Biochemist: The target is a CRP-like cAMP-binding protein from Bacteroidota.

Target sequence: MNKLIAHLEKYYQIRIAKDFVVEDYFFIEQYKKKDFLVKENTNSKFFYLVLDGYIRSYHLSEHGEEITTELYREGDLAASMYSLLKSEKAYENIQCITDTIVCKISEESFERLCLQNIQWFQLGMKFLKKDILSKEERLLGFAKLSAKERYQKLLNEKPDIVQNVPVIYLASYLGIKPESLSRLRNQLGIS

Starting minibinder: MKEVRKKIDELADMVDNQSAPAEEAMEMFRALKEKNFDTFQKERRETMGPIKKKTYGHEVFKR

In silico complex, binder last:
Amino acid sequence: MNKLIAHLEKYYQIRIAKDFVVEDYFFIEQYKKKDFLVKENTNSKFFYLVLDGYIRSYHLSEHGEEITTELYREGDLAASMYSLLKSEKAYENIQCITDTIVCKISEESFERLCLQNIQWFQLGMKFLKKDILSKEERLLGFAKLSAKERYQKLLNEKPDIVQNVPVIYLASYLGIKPESLSRLRNQLGIS
Amino acid sequence: MKEVRKKIDELADMVDNQSAPAEEAMEMFRALKEKNFDTFQKERRETMGPIKKKTYGHEVFKR
């Protein structure tokens, strides 16, 4: 649990009180590659902070193809916002790409923390702002950038995702076929 | 999403200055999370198209 405190300080630049007992609210869980944190058509009221590993969100197209909508790495927060905010079943799956360690907290517990301590409220707002910026940047990328430019941006900003996430999920995330991504990587001297 | 970012900054200032009761600030935060989600879904549909209807929330993603 001191690992959680160090993680939050590293990625969100906030100080957690020394007398705070994280174990009353947070649970460290280990998952295997391909395990699901959230399955489509279930309700999930949890936030998952990634401590180690890689995770994707995806849903199925009309033809049954997996469409990757988010990639998560150490420091990211994974959740089904549809389930959390709309009290409806998740439309997406959230699945571990690798063996993964997360810190899990219920929405109810996190809201109790926010009401009791301003630091947790501030952290919640930092998570929300980070989520907004990430989603906005991705939508602008599809609207204004080529697939090559989107890949180069991902490589420059998150090289660990490019290195550790399989080509099939990367291609889905970039909105291109795996063969097209492989050709692009060859053109740029990356394999 | 630009409007939501501005409102987040305003809420952060209110919380930092303790200018509203904690419960009121929490209610504003909940509303802002929902607004952000709704705005994102609208902008995503405009950019990338609807989510598959038969799998998820038929009434949410009509043509």

Structural biologist: All structures and binding effects here are computed predictions, not measurements.

Biochemist: The first variant changes the binder's R to Y at position 5, in helix 1, and Y to F at position 56, in helix 2. The starting design has no reliable placement, so its contacts are unknown. Would this disrupt binding?

Structural biologist: Yes, predicted binding is weaker. The variant cannot be placed reliably either, so contacts offer no explanation. The starting design remains the parent.

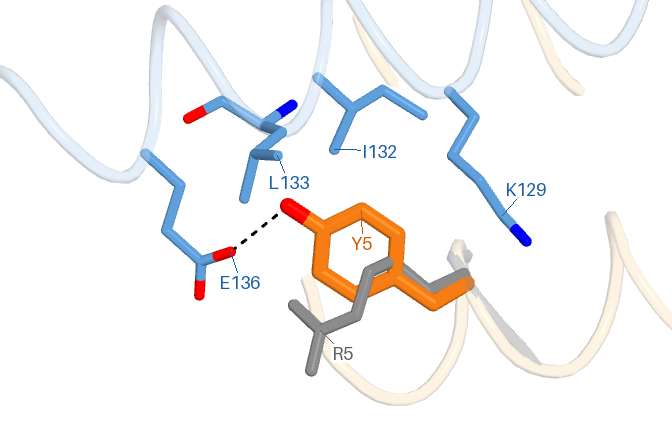
R to Y at position 5 near target K129, I132, L133 and E136, with the old side chain gray, the new one orange and target residues blue. Throughout, dashed lines are the polar contacts of just the one model drawn; the text follows the consensus of the predictions, so the two can differ.

Biochemist: How does binding shift, if at all, with I to S at position 8, in helix 1, and A to L at position 25, in helix 2? Again, the old contacts are unknown.

Structural biologist: Predicted binding shifts sharply upward, and this becomes the parent. The binder now has a defined position, with L25 against target F121 and S8 grazing target M125, K129 and I132. Leucine may supply a hydrophobic contact beyond alanine's reach, and serine may relieve crowding, but their effects cannot be separated.

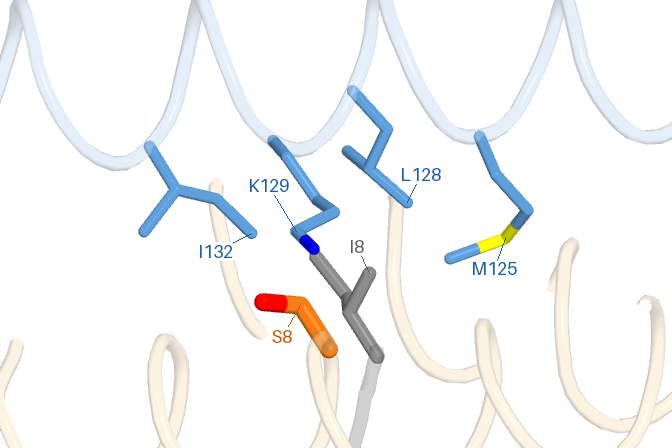
I to S at position 8, with target M125, L128, K129 and I132.

Biochemist: The binder's loop residue H58 has no lasting target contact. Is H to N at position 58 expected to keep, gain or lose binding?

Structural biologist: Likely to keep it. N58 only brushes target I176, probably too lightly to matter, while binder R5 adds packing against target E136. The parent stays.

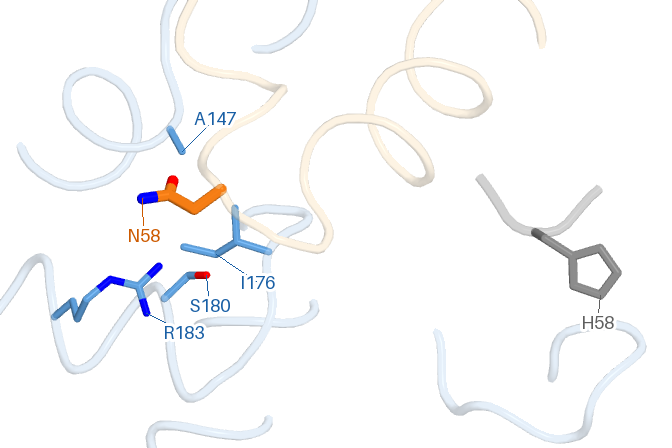
H to N at position 58, with the old binder overlaid on the new pose near target A147, I176, S180 and R183.

Biochemist: In helix 2, binder M26 rests against target E111, C114 and F121, while N36 hydrogen-bonds to target D131 and touches I132. Is M to L at position 26 with N to H at position 36 enhancing, neutral or detrimental?

Structural biologist: Neutral for predicted affinity, so neither is kept. L26 trades target C114 for L115. H36 retains the old contacts and adds target L128 and K135. Each replacement seems to do much the same job as before.

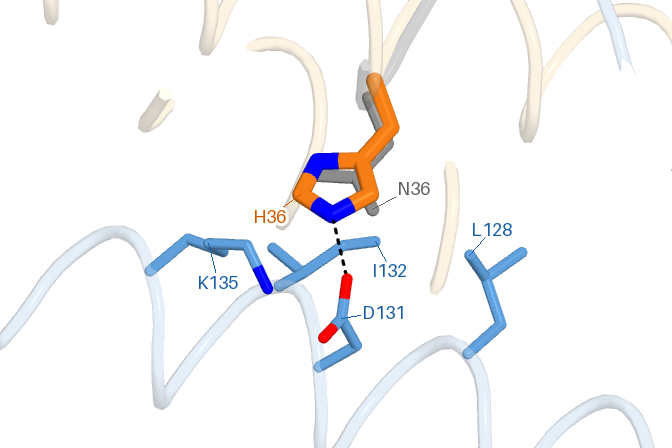
N to H at position 36, with target L128, D131, I132 and K135.

Biochemist: Further along that helix, M48 touches target F142, and K53 has no regular partner. Rank M to F at position 48 plus K to S at position 53 against the parent.

Structural biologist: They look equivalent in the prediction, and the parent stands. The pose moves, but F48 still meets target F142 and S53 stays free. Either hydrophobic side chain apparently serves at position 48.

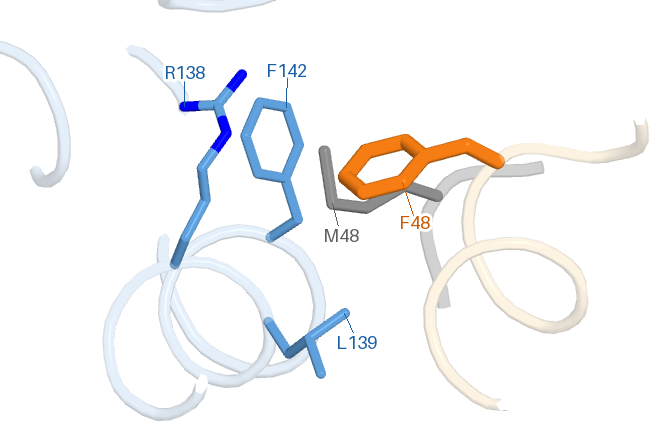
M to F at position 48, with target R138, L139 and F142.

Biochemist: Binder L25 contacts target F121, and D38, also in helix 2, forms a salt bridge with target K86. Would L to M at position 25 and D to A at position 38 disrupt binding?

Structural biologist: No, modelled binding looks undisturbed, though neither is adopted. M25 preserves the hydrophobic contact with target F121. A38 loses the salt bridge, which may be dispensable or offset by new packing from binder A12 and V15.

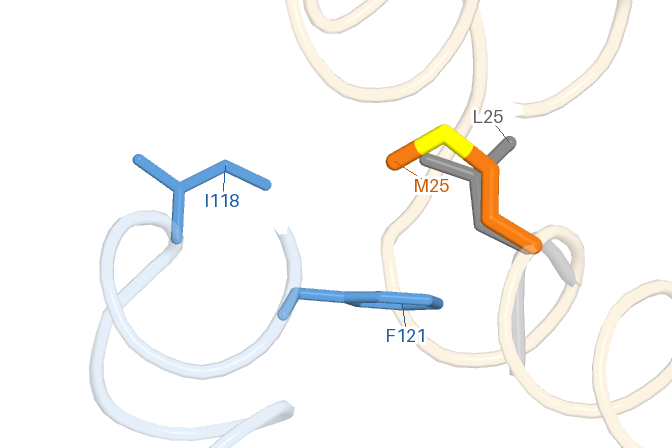
L to M at position 25, with target I118 and F121.

Biochemist: In helix 1, binder D9 makes a salt bridge to target K129. Does binding shift with D to E at position 9?

Structural biologist: No shift is predicted, so the parent is unchanged. The pose adjusts and E9 makes the same bridge, suggesting that either length of acidic side chain fits.

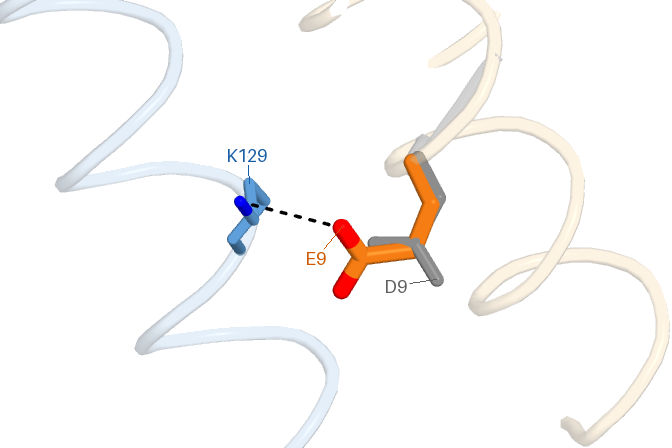
D to E at position 9, with target K129.

Biochemist: Binder V15, in helix 1, lies against target F121 and M125, and M26 against target E111, C114 and F121. Should V to I at position 15 with M to A at position 26 keep, gain or lose binding?

Structural biologist: It is expected to lose binding, and is dropped. I15 adds target I118, but A26 reaches only F121. The pose changes: binder R30 switches its salt bridge from target E111 to E107, and binder K33 loses its bridge to E107. Lost bulk at position 26 is a plausible cause, since leucine is tolerated there, but isoleucine at 15 could contribute.

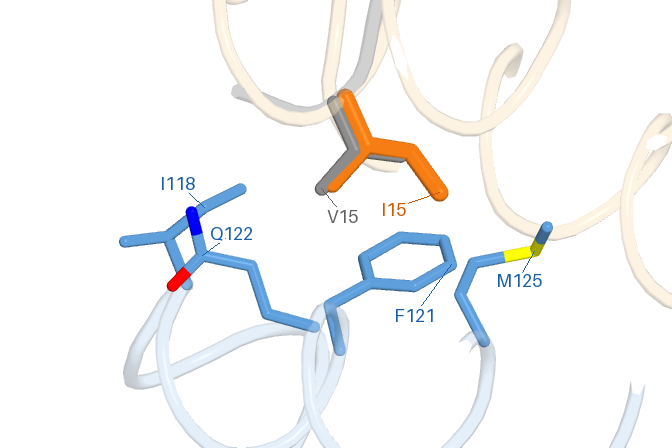
V to I at position 15, with target I118, F121, Q122 and M125.

Biochemist: Binder L11 also touches target M125, a helical turn from V15 and its contacts with target F121 and M125. How would you classify L to Y at position 11 with V to S at position 15?

Structural biologist: Strongly detrimental to predicted binding, so the parent stays. The variant has no dependable placement. Polar serine may leave the hydrophobic patch uncovered, and tyrosine may fit poorly against target M125. Either or both could be responsible.

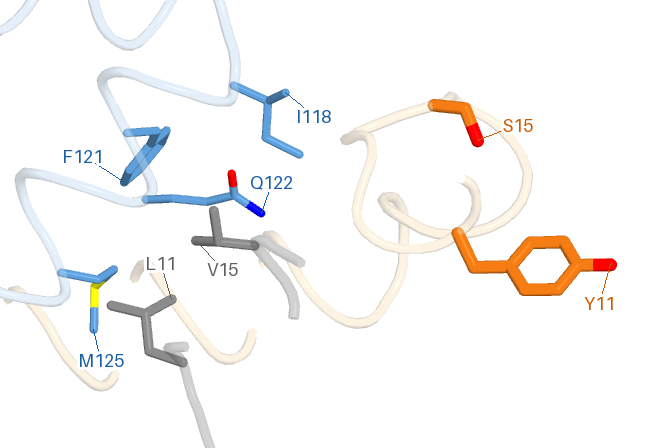
V to S at position 15 and L to Y at position 11, overlaid on the parent's pose with target I118, F121, Q122 and M125.

Biochemist: Neither binder K54, in helix 2, nor V60, in the following loop, consistently touches the target. Which binds more strongly, the parent or K to F at position 54 with V to F at position 60?

Structural biologist: Neither, by prediction, and the parent is retained. The pose shifts, but neither ring finds a stable partner. Added hydrophobic surface seems to offer little without something to rest on.

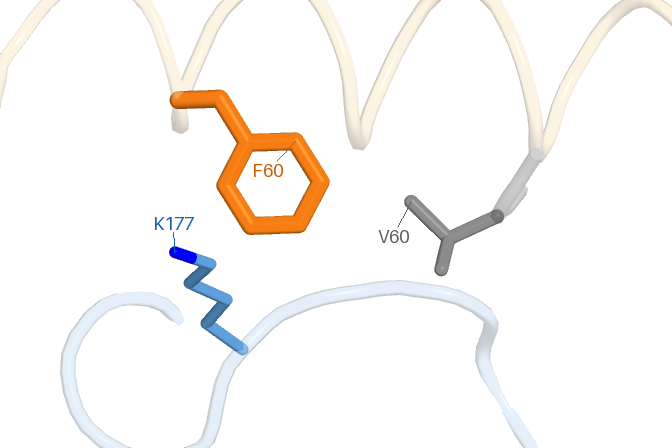
V to F at position 60, with the old binder overlaid on the new pose near target K177.

Biochemist: In the parent, binder R5 forms a salt bridge with target E136. Would R to L at position 5 disrupt binding?

Structural biologist: No, computed binding is about the same, so arginine stays. L5 lies against target K129, I132 and L133, and this packing may make up for the lost charge pair.

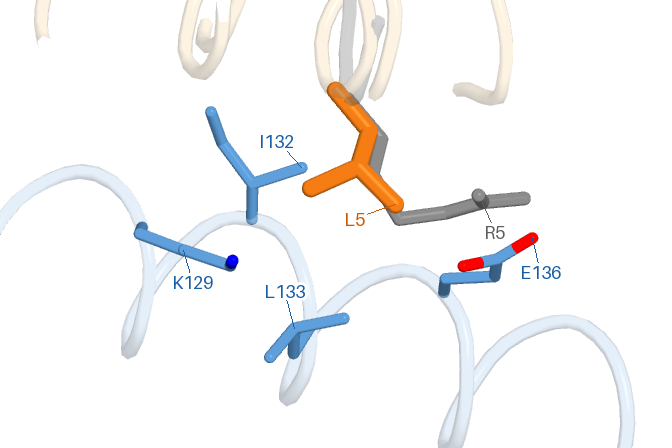
R to L at position 5, with target K129, I132, L133 and E136.

Biochemist: Binder K52, in helix 2, has no persistent target contact. How does binding respond to K to F at position 52?

Structural biologist: Predicted binding shifts upward, and this variant becomes the parent. F52 nestles against target I67, F142 and G175, a largely nonpolar surface that probably suits a ring better than a charged lysine. Binder Q41 also gains a hydrogen bond to target Y82, and binder T55 one to the backbone of G175. The gain belongs to this single mutation, though part may be indirect.

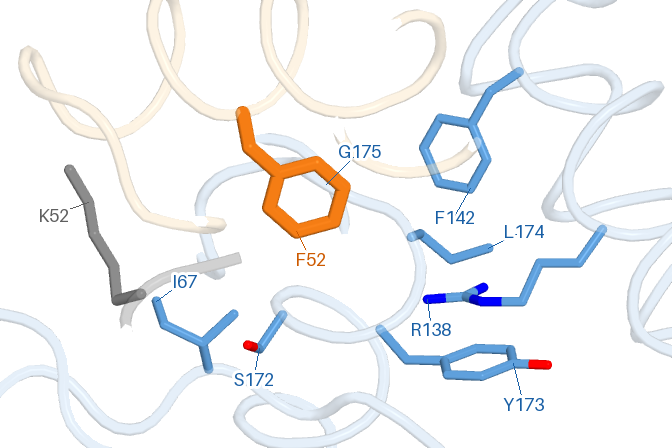
K to F at position 52, with the old binder overlaid on the new pose and target residues including I67, F142 and G175.

Biochemist: Now binder R5 touches target L133 and bridges to E136, while N36 hydrogen-bonds to target D131 and touches I132. Would R to L at position 5 with N to F at position 36 keep, gain or lose binding?

Structural biologist: It is predicted to keep it, and neither is carried forward. L5 again meets target K129, I132 and L133, and F36 spreads over target L128, D131, I132 and K135. Broader packing seems to roughly balance the lost polar interactions.

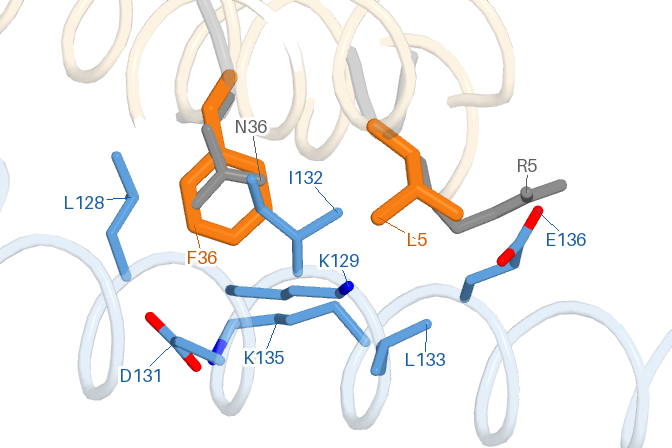
N to F at position 36 and R to L at position 5, with target residues including D131, I132, L133 and E136.

Biochemist: In helix 2, binder M48 contacts target R138, L139 and F142, and I51 contacts F142 too. Classify M to L at position 48 with I to Y at position 51.

Structural biologist: Neutral in the prediction, leaving the parent in place. L48 keeps the same partners. Y51 retains target F142, adds G175 and R150, and hydrogen-bonds to R150. The contacts do not explain why these additions bring no gain.

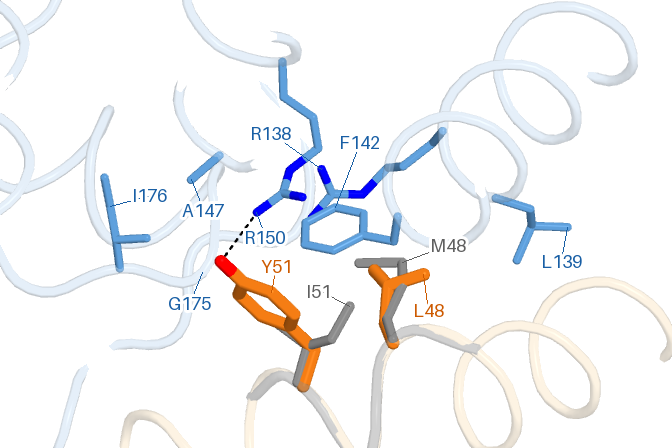
I to Y at position 51 and M to L at position 48, with target residues including L139, F142, R150 and G175.

Biochemist: Binder A12, in helix 1, skims target M125 and K129, and E34, in helix 2, makes a salt bridge to target K86. Rank A to S at position 12 plus E to V at position 34 against the parent.

Structural biologist: Their predicted binding is equivalent, so the parent holds. S12 sits against target K129, and V34 exchanges the bridge for contact with target L85, perhaps an even trade.

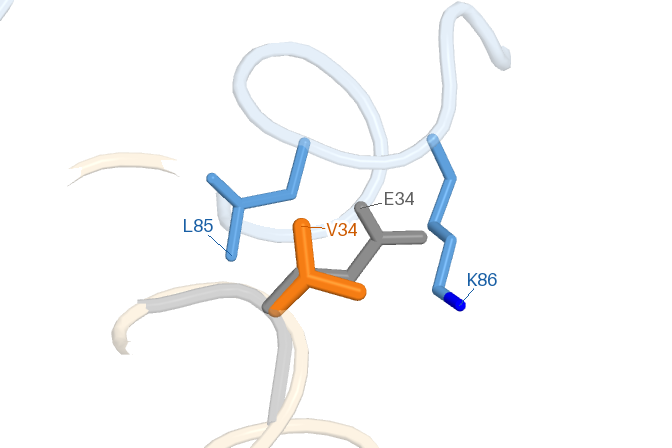
E to V at position 34, with target L85 and K86.

Biochemist: The binder's terminal R63 lies against target Y82 and Y91 and forms a salt bridge with E88. Would R to I at position 63 disrupt binding?

Structural biologist: No, predicted binding looks undisturbed, and the parent stays. I63 loses the bridge but keeps both tyrosines, while binder Q41 moves its hydrogen bond from target Y82 to Y91. The charge appears dispensable here.

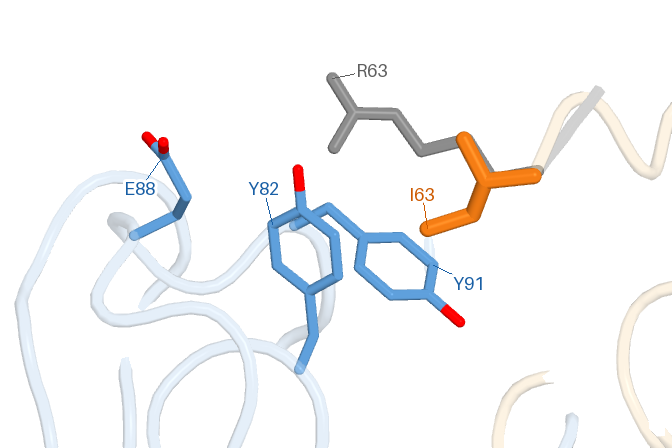
R to I at position 63, with target Y82, E88 and Y91.

Biochemist: Which design ranks best overall?

Structural biologist: The one combining I to S at position 8, A to L at position 25 and K to F at position 52. It is predicted to bind far better than the start, with a confidently modelled interface.

Its sequence: MKEVRKKSDELADMVDNQSAPAEELMEMFRALKEKNFDTFQKERRETMGPIFKKTYGHEVFKR

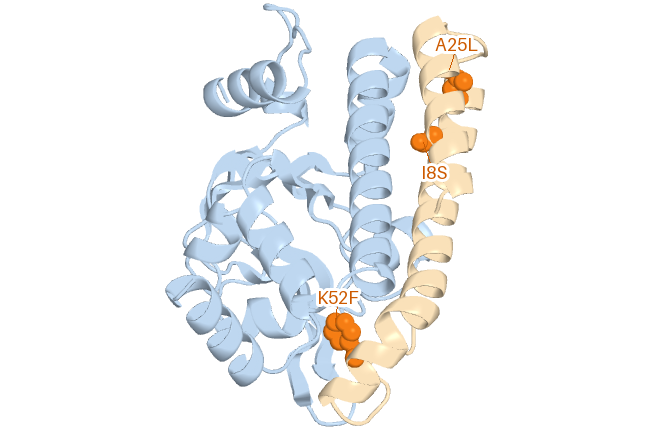
The final complex, with the target pale blue, the binder pale orange and side chains that differ from the start as orange spheres.

Biochemist: What does this target want from a binder?

Structural biologist: The predictions favor hydrophobic coverage of two patches. Around target F121, M125 and L128, the binder supplies L11, V15, L25, M26, F29 and L32, with leucine or methionine acceptable at 25 and 26 and a small serine nearby at 8. Around target I67 and F142, they favor phenylalanine at 52, beside sizeable, mostly nonpolar residues at 48 and 51. Binder F37 and F40 also contact the target, though no variant tests them.

Polar contacts look more negotiable. Either acid at position 9 pairs with target K129, and variants lacking the salt bridge at 5, 34, 38 or 63, or the hydrogen bond at 36, keep their predicted binding. Rings that touch nothing, as at 54 and 60, bring no expected benefit. Above all, the predictions argue against disturbing the packing on target F121 and M125, whether by isoleucine at 15 with alanine at 26 or, more severely, by tyrosine at 11 with serine at 15.